A phenylalanine on a β-strand is the only aromatic residue at this binding site, where it lies among aliphatic side chains bordered by acids and arginines. The target is NADH dehydrogenase [ubiquinone] 1 alpha subcomplex assembly factor 3 from Roseobacteraceae, possibly a single domain of it, and its partner is an 86-residue helical minibinder. All structures and binding effects here are computed predictions, and none is an experimental measurement.

Target sequence: MAREGQTMIGQGMQLNEVTFSEARPVDGYGPGFFRVGGVLHNGALLVTATRLSSWGGYEDSASLIALVGTVDVVFIGTGSEIAHIPTALRQKLEEAGLGVEVMNSPAACRTYNVLLSEGRRIALAVLPV

Starting binder: MREKILKFLEEVKKALDELKKKVTKRERKLYEFMRKTAPDFYEEFKELLADGNATEESFEKLYRDLRHRAFALFRIMAWVMKKDAQ

Here is the predicted structure of the unmutated complex.
């Protein structure tokens, strides 16, 4: 039986959403892309131990809030250099009970990988360099 | 500004030495990741010192960047240790 769900755009499926049977690190990045578990992905990403999807950037608080109860802290990667995130985004996340840590994207990826390897409940929401 | 950076790097190293006394087996990977931070910061400083185009503004930016990166890592470790103590 062929699996059909990943091609159903009209049903709300994201074409680049992937689920993992085991956690995958961010093992590379460059301008406009990341490599996760050996697979290249363009654009901003949202990654956890169990899944990867596109992230809508700072306006996409909903996908991060959906992680409440699943993760304790979200690492936000701001691109090539550290930058402030919108105050409203941070407030929404913290009021929902999520910890928020902000770093440039290379640092966010590296820190995420270490915490992932320790089995911590964390997410990475990362803009490309 | 160079003297401020050196003093800050010394403070980071001292804080890591004190942290070593508190770290348990559960936090070892994060601690070892953090332990590499001090020599990496020092290498960034040495590269800027050798950069013929560096200005005082370059050193001020480096100082701010290093402080942000270090404080974030110490906050993360504090969170991890708090979770492990529960």
């Amino acid at each position: 039986m062929a699996r059909e769900g990943q091609t159903m755009i009209g049903q709300g499926m994201q074409l680049n959403e992937v689920t993992f049977s085991e956690a995958r690190p961010v093992d590379g990045y460059g301008p406009g892309f990341f490599r996760v578990g050996g697979v290249l992905h363009n654009g901003a990403l949202l990654v956890t131990a169990t899944r990867l999807s596109s992230w809508g950037g700072y306006e996409d608080s909903a996908s991060l809030i959906a992680l409440v109860g699943t993760v304790d802290v979200v690492f936000i990667g701001t691109g090539s250099e550290i930058a402030h995130i919108p105050t409203a985004l941070r407030q929404k996340l913290e009021e929902a009970g999520l910890g928020v840590e902000v770093m440039n994207s290379p640092a966010a990826c590296r820190t995420y990988n270490v915490l992932l390897s320790e089995g911590r409940r964390i997410a990475l929401a990362v803009l490309p360099v | 500004m160079r003297e401020k950076i050196l003093k800050f790097l010394e403070e980071v190293k001292k804080a890591l030495d004190e942290l070593k006394k508190k770290v348990t087996k559960r936090e070892r990977k994060l601690y070892e990741f953090m332990r590499k931070t001090a020599p990496d910061f020092y290498e960034e400083f040495k590269e800027l010192l050798a950069d013929g185009n560096a200005t005082e503004e370059s050193f001020e930016k480096l100082y701010r960047d290093l402080r942000h990166r270090a404080f974030a890592l110490f906050r993360i470790m504090a969170w991890v240790m708090k979770k492990d103590a529960q």

The binder's second helix lies along the target from Arg110 to Arg120, while its third crosses the strands bearing the target's Phe75 and Glu101. Every substitution is in the binder, and each mutant is compared with the template, the best design up to that point.

## Mutant 1: Lys61Tyr/Arg75Ser

In the third helix, Lys61 grazes target Glu81 and Arg75 forms a salt bridge with target Glu101. The double mutant comes out far behind in the prediction. Tyr61 packs against target Glu81 and Ile82, and Ser75 hydrogen-bonds to Glu101. Removing positive charges beside two acids may be costly, though the pair leaves each substitution's share unclear.

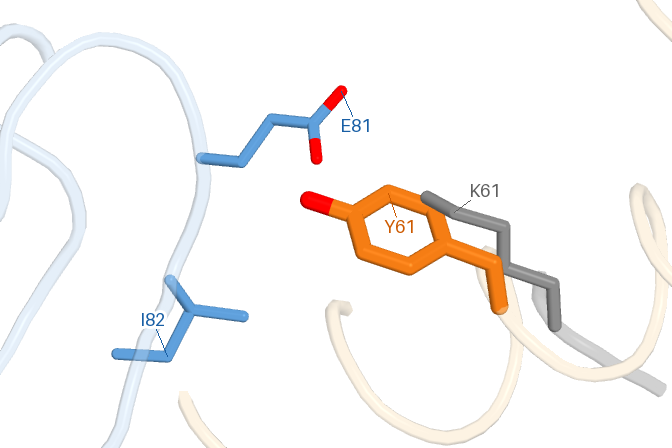
Lys61Tyr beside target Glu81 and Ile82, with the old side chain gray, the new one orange and target residues blue. Dashes in these pictures mark polar contacts in a single prediction; the description keeps to bonds found in a majority of the models.

## Mutant 2: Phe33Ile

Phe33, in the second helix, rests on target Arg110, Thr111 and Val114. With isoleucine here, the design falls well behind in the prediction. Ile33 reaches only Val114, and binder Arg26 and Lys29 lose their backbone hydrogen bonds to the target. The broad ring probably helps seat the whole helix.

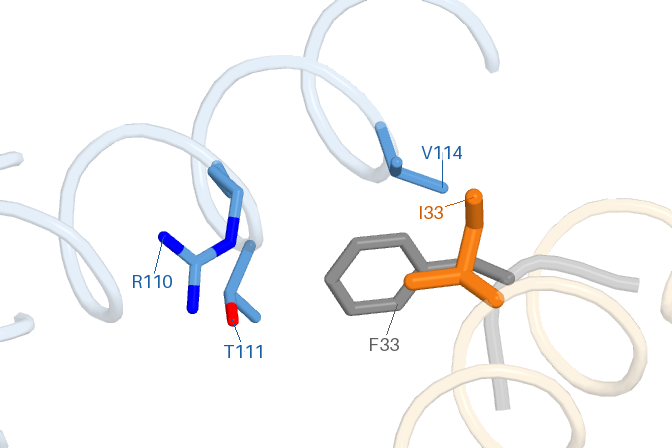
Phe33Ile with target Arg110, Thr111 and Val114.

## Mutant 3: Val80Ala

Val80, late in the third helix, packs against target Arg120. The prediction puts the mutant about level with the template, which is kept. Ala80 hardly reaches the arginine, suggesting that this packing contributes little.

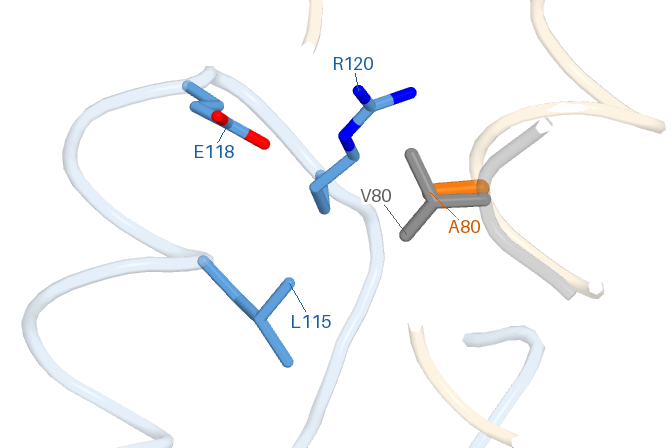
Val80Ala with target Leu115, Glu118 and Arg120.

## Mutant 4: Leu30Gln/Ile76Val

Leu30 covers target Val114 and Leu115 and makes a backbone hydrogen bond to Glu118, while Ile76 sits on target Phe75, Glu101 and Leu115. This pair comes out far behind, and the model cannot place the binder reliably. A polar amide may suit the hydrophobic patch poorly, but neither substitution is tested alone.

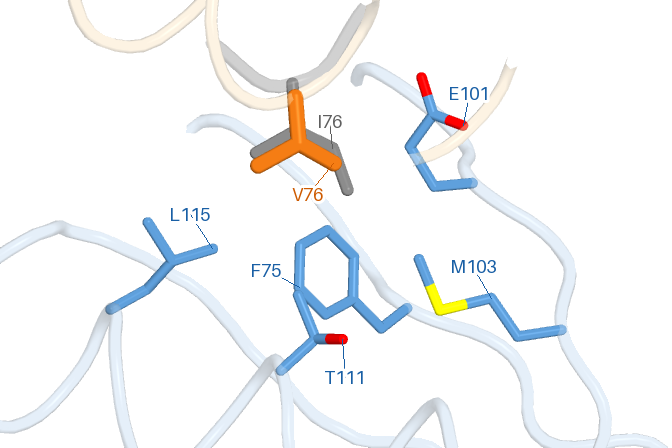
Ile76Val, overlaid on the template's pose, with target Phe75, Glu101 and Leu115.

## Mutant 5: Ile76Ser/Asp84Thr

Ile76 contacts the target's Phe75 and Leu115, and Asp84, near the binder's C-terminus, pairs with target Arg120. The predicted result is far behind the template. No dependable pose emerges. Serine offers little nonpolar surface and threonine has no charge, so either loss could be responsible.

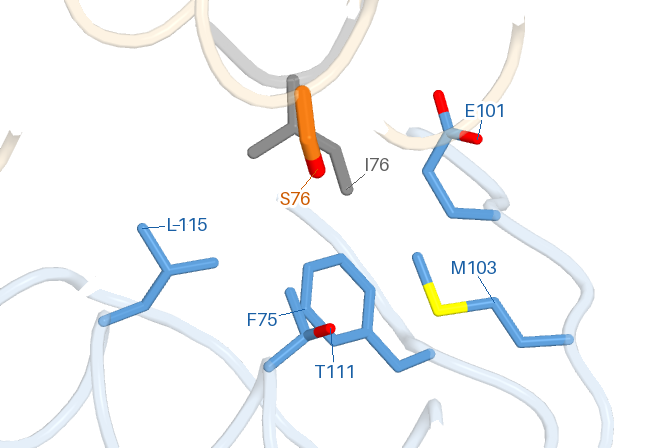
Ile76Ser, overlaid on the template's pose, with target Phe75, Glu101 and Leu115.

## Mutant 6: Lys29Arg/Ile76Lys

Lys29, in the second helix, lies against target Glu118 and makes a backbone hydrogen bond to it, while Ile76 occupies the patch around target Phe75. The mutant trails by a wide margin in the prediction, with its placement uncertain. Burying a lysine's charge is a plausible cause, although the arginine may contribute.

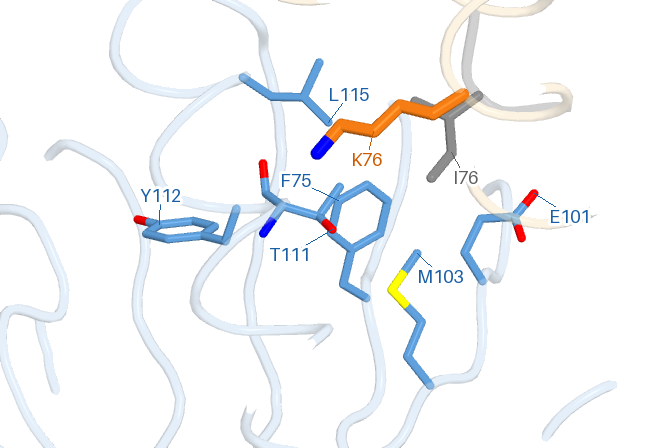
Ile76Lys, overlaid on the template's pose, with target Phe75, Glu101, Met103 and Leu115.

## Mutant 7: Lys29Phe/Phe33Leu

One turn apart, Lys29 meets target Glu118 and Phe33 meets target Arg110, Thr111 and Val114. Changing both leaves the design far behind in the prediction. There is no trustworthy pose to inspect. Leucine may share isoleucine's inability to replace the ring, but a positive charge beside Glu118 is also gone.

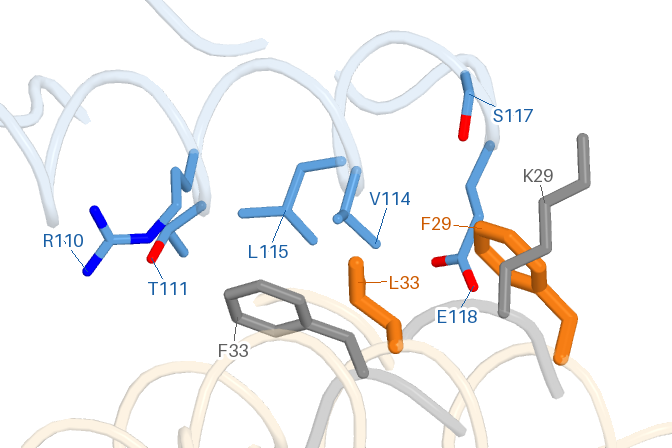
Lys29Phe/Phe33Leu, overlaid on the template's pose, with target Arg110, Thr111, Val114 and Glu118.

## Mutant 8: Glu27Asp

Glu27, in the second helix, only brushes target Glu118 and Arg120. The shorter acid comes out far behind in the prediction. Asp27 gains a salt bridge with Arg120, so the contacts do not explain the result. Aspartate's weaker preference for helices is one possibility.

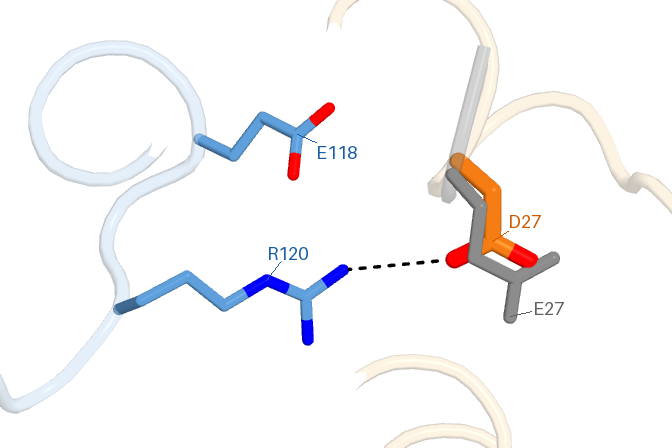
Glu27Asp with target Glu118 and Arg120.

## Mutant 9: Lys29His/Phe33Gln

Lys29 leans on target Glu118, and Phe33 spans target Arg110, Thr111 and Val114. The prediction places this mutant well behind the template. His29 still packs against and hydrogen-bonds to Glu118, but Gln33 touches only Val114, and binder Arg26 loses its backbone hydrogen bond to target Arg120. The resemblance to Phe33Ile suggests the missing ring matters here too.

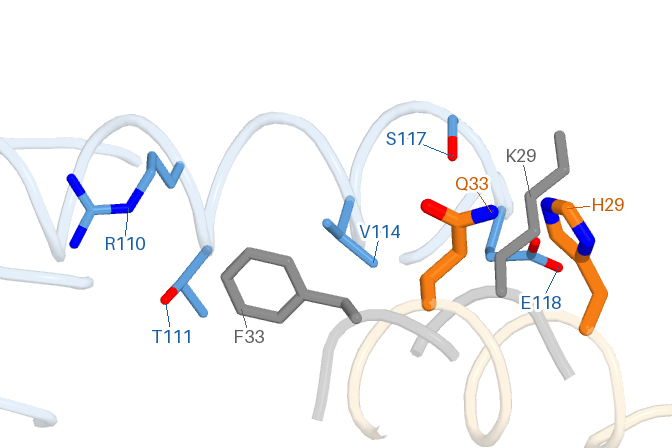
Lys29His/Phe33Gln with target Arg110, Thr111, Val114 and Glu118.

## Mutant 10: Asn53Ser

Asn53 lies in a binder loop and has no lasting contact with the target. Serine leaves the prediction essentially unchanged, and the template stays. Ser53 is likewise out of contact, as fits a mild polar exchange away from the interface.

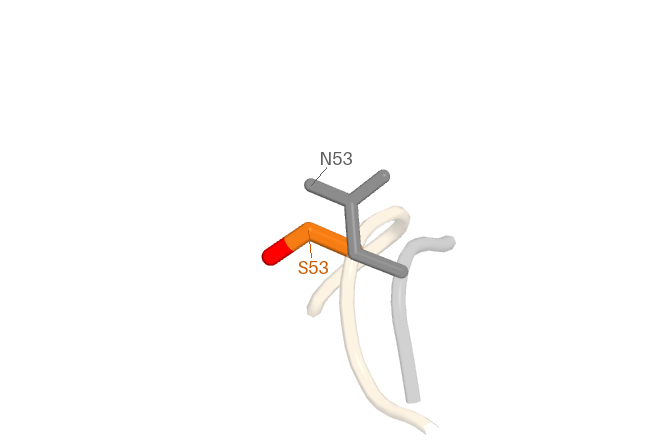
Asn53Ser, with no target residue near enough to draw.

## Mutant 11: Arg28Glu

Arg28, in the second helix, makes only glancing contact with target Glu118. Reversing its charge gives roughly a tie in the prediction and is not carried forward. Glu28 is equally peripheral, probably too far from the target's acid for charge to matter much.

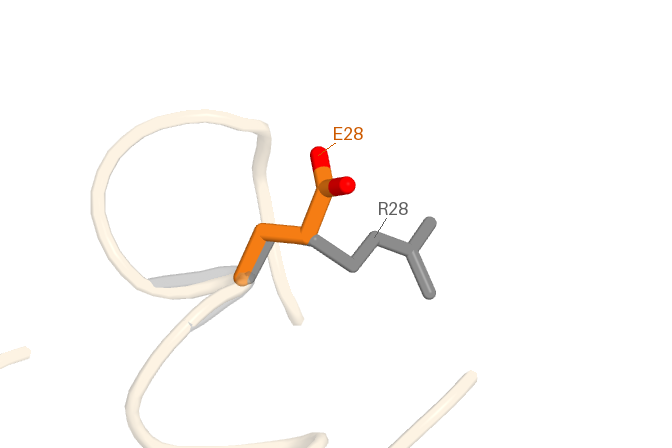
Arg28Glu, with no target residue near enough to draw.

## Mutant 12: Lys29Leu/Leu73Ala

Lys29 packs against target Glu118, whereas Leu73, in the third helix, just reaches target Thr111. Together the substitutions come out far behind, and the predicted binding position is unreliable. Losing the lysine's charge could matter, as could losing leucine bulk that may support the binder's own fold.

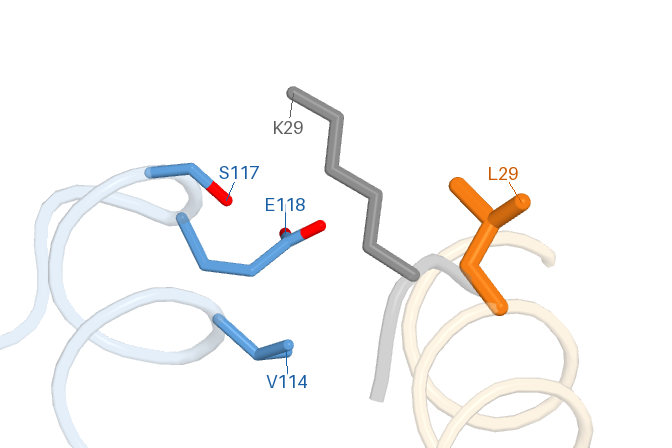
Lys29Leu with target Val114, Ser117 and Glu118.

## Mutant 13: Ala72Val/Ile76Val

In the third helix, Ala72 scarcely touches target Glu101 and Met103, and Ile76, a turn later, packs on target Phe75, Glu101 and Leu115. The mutant comes out ahead in the prediction and becomes the template. Val72 now packs against Glu101 and Met103, while Val76 keeps the isoleucine's partners. Redistributing hydrophobic bulk may improve the fit, though neither substitution can take the credit alone. Valine's acceptability at 76 also casts suspicion on Leu30Gln in mutant 4.

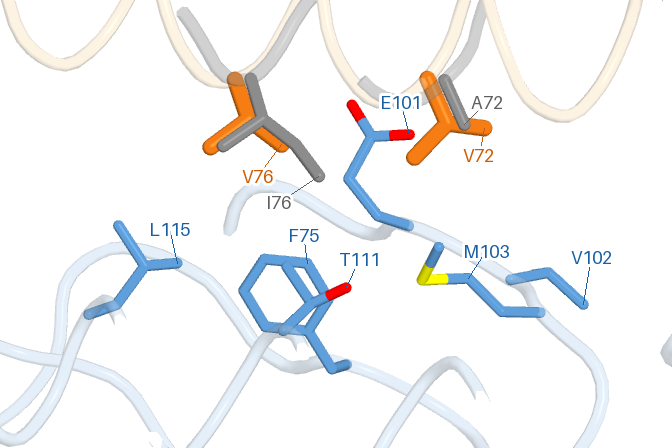
Ala72Val/Ile76Val with target Phe75, Glu101, Met103 and Leu115.

## Mutant 14: Arg69Glu

Arg69, in the third helix, has no stable partner on the target. Glutamate puts the design ahead in the prediction and joins the two valines in the template. Glu69 forms a salt bridge with target Arg110, so an attraction probably replaces a positive charge poorly suited to that neighborhood. The gain comes even though binder Asp65 now sits near the like charge of target Glu81, and binder Leu30 loses its packing on target Val114.

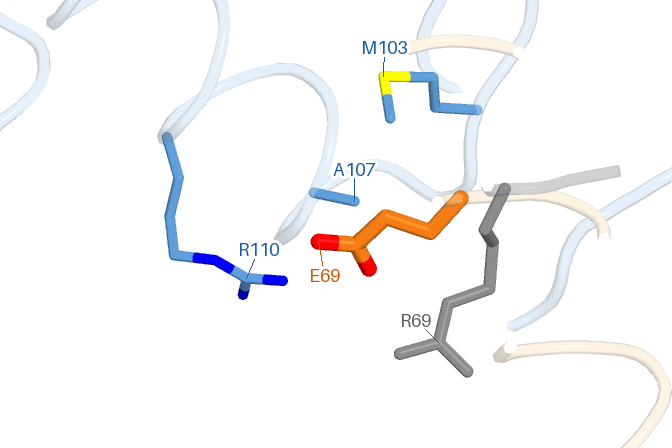
Arg69Glu with target Met103, Ala107 and Arg110.

## Mutant 15: Leu73Gly

Leu73 makes only marginal contact with target Thr111. In the prediction, the glycine mutant lands far behind the new template. Gly73 has no steady target contact, and its neighbors rearrange. Binder Phe33 loses target Thr111, binder Val72 loses target Glu101, and binder His68 exchanges a hydrogen bond to the backbone of target Val102 for packing on Met103. Leucine may brace the binder's helices, which would also fit the Leu73Ala double mutant.

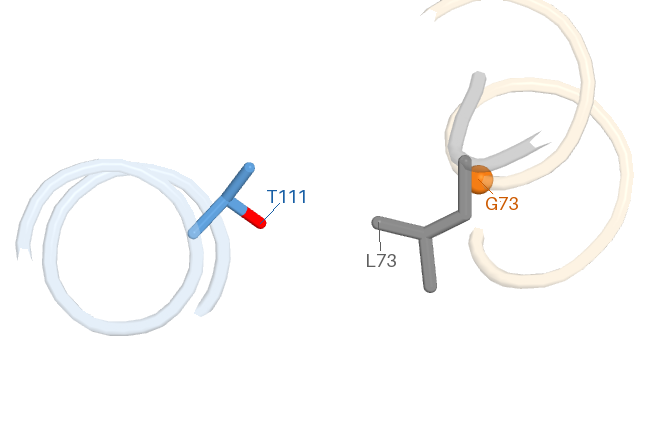
Leu73Gly with target Thr111.

## Mutant 16: Arg26Tyr

Arg26, early in the second helix, makes a backbone hydrogen bond to target Arg120. Tyrosine sends the design far behind in the prediction, and no convincing pose is found. A backbone bond needs no particular side chain, so that contact alone does not explain the loss. A rigid ring may fit poorly here.

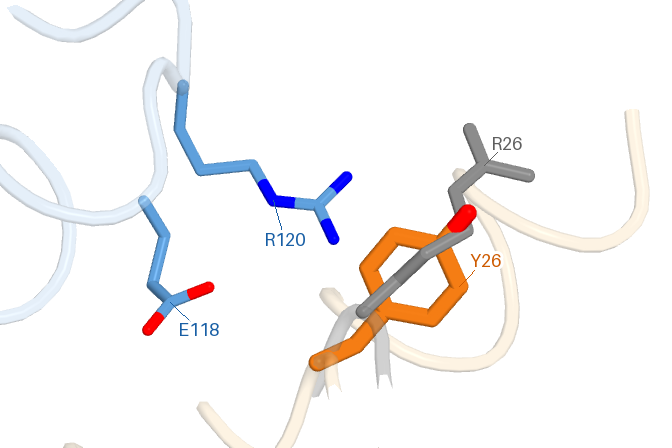
Arg26Tyr with target Glu118 and Arg120.

## Mutant 17: Arg28Gln/Val80Trp

Arg28 skims target Glu118, and Val80 rests against target Arg120. This combination comes out well behind in the prediction, with the docking left in doubt. Since position 28 tolerated glutamate and position 80 tolerated alanine, crowding by the large tryptophan is the likelier cause, though it is not isolated.

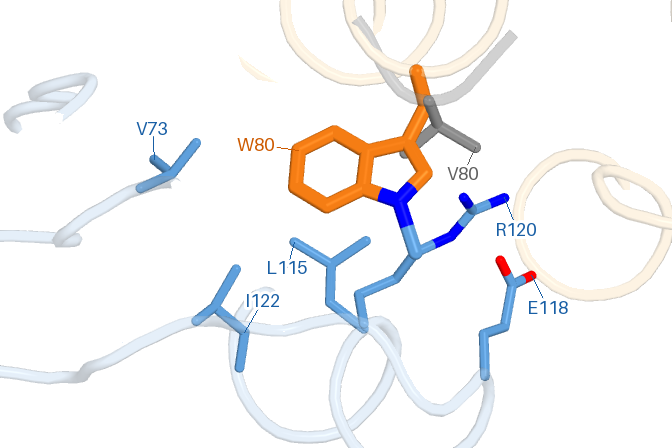
Val80Trp with target Val73, Leu115, Arg120 and Ile122.

## Mutant 18: Arg26Trp

Arg26 meets the target through its backbone hydrogen bond to Arg120. The tryptophan mutant finishes far behind in the prediction and cannot be positioned with confidence. Together with Arg26Tyr, this suggests that the position suits a flexible, charged side chain better than a bulky aromatic one.

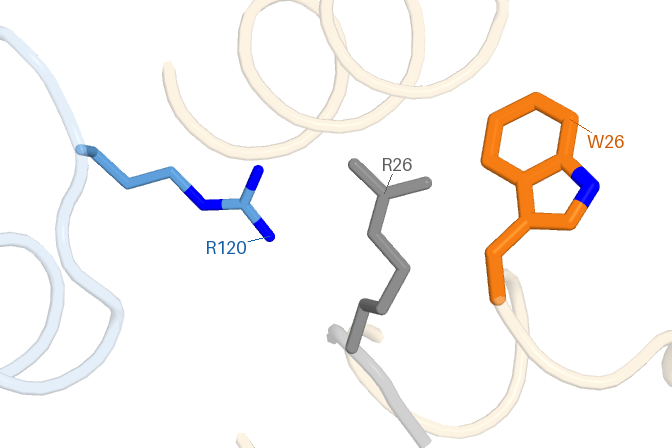
Arg26Trp, overlaid on the template's pose, with target Arg120.

## Mutant 19: Arg75Ser

Arg75 both packs against target Glu101 and forms a salt bridge with it. On its own, serine comes out far behind in the prediction. Ser75 barely reaches Glu101 and the binder shifts. Its His68 gains contacts with target Met103 and Asn104, while its Arg26 and Lys29 lose their backbone hydrogen bonds to target Arg120 and Glu118. The arginine appears to fix the binder's position, and its loss could also account for mutant 1.

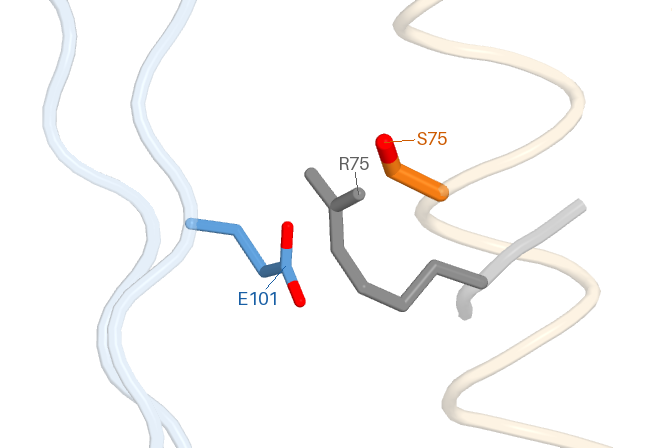
Arg75Ser with target Glu101.

## What the target wants

The best design is mutant 14, which carries Arg69Glu/Ala72Val/Ile76Val. It comes out far ahead of the starting binder in the prediction, with a confidently modelled interface.

Final binder: MREKILKFLEEVKKALDELKKKVTKRERKLYEFMRKTAPDFYEEFKELLADGNATEESFEKLYRDLRHEAFVLFRVMAWVMKKDAQ

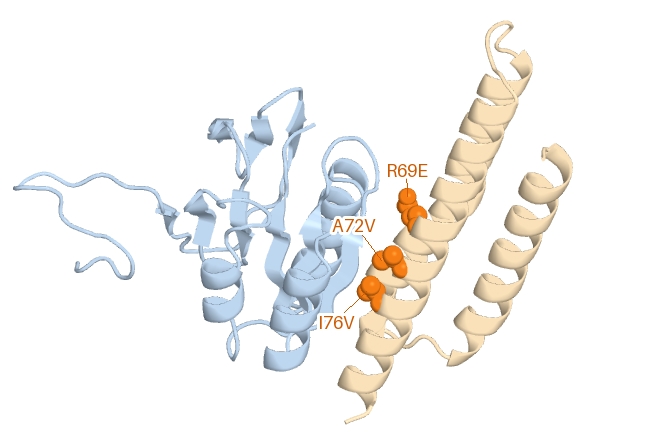
The final complex, with the target pale blue, the binder pale orange and the side chains that differ from the start as orange spheres.

The predictions favor a hydrophobic center of closely matched size. Binder Phe33 lays its ring across target Arg110, Thr111 and Val114, and binder Leu30 covers target Leu115. Valines at binder positions 72 and 76 fit the surface formed by target Phe75, Glu101, Met103 and Leu115. Binder Trp79 packs on target Asp72, Val73 and Ile122, although no mutant tests it.

Around this center, the predictions favor complementary charges, most clearly binder Arg75 against target Glu101 and binder Glu69 against target Arg110. Binder Lys61, Lys83 and Asp84 also pair with target Glu81, Asp72 and Arg120, respectively, but their individual worth is untested. Binder Arg26, Lys29 and Leu30 make backbone hydrogen bonds around target Glu118 and Arg120, and are best retained along with Glu27 and Leu73.

The substitutions to avoid, on these predictions, are smaller nonaromatic residues at binder position 33, aromatic rings at 26, aspartate at 27, glycine at 73 and serine at 75. Evidence from double mutants also argues against polar residues at 30 or 76 and tryptophan at 80. Glu28, Ser53 and Ala80 are each tolerated but bring no predicted gain.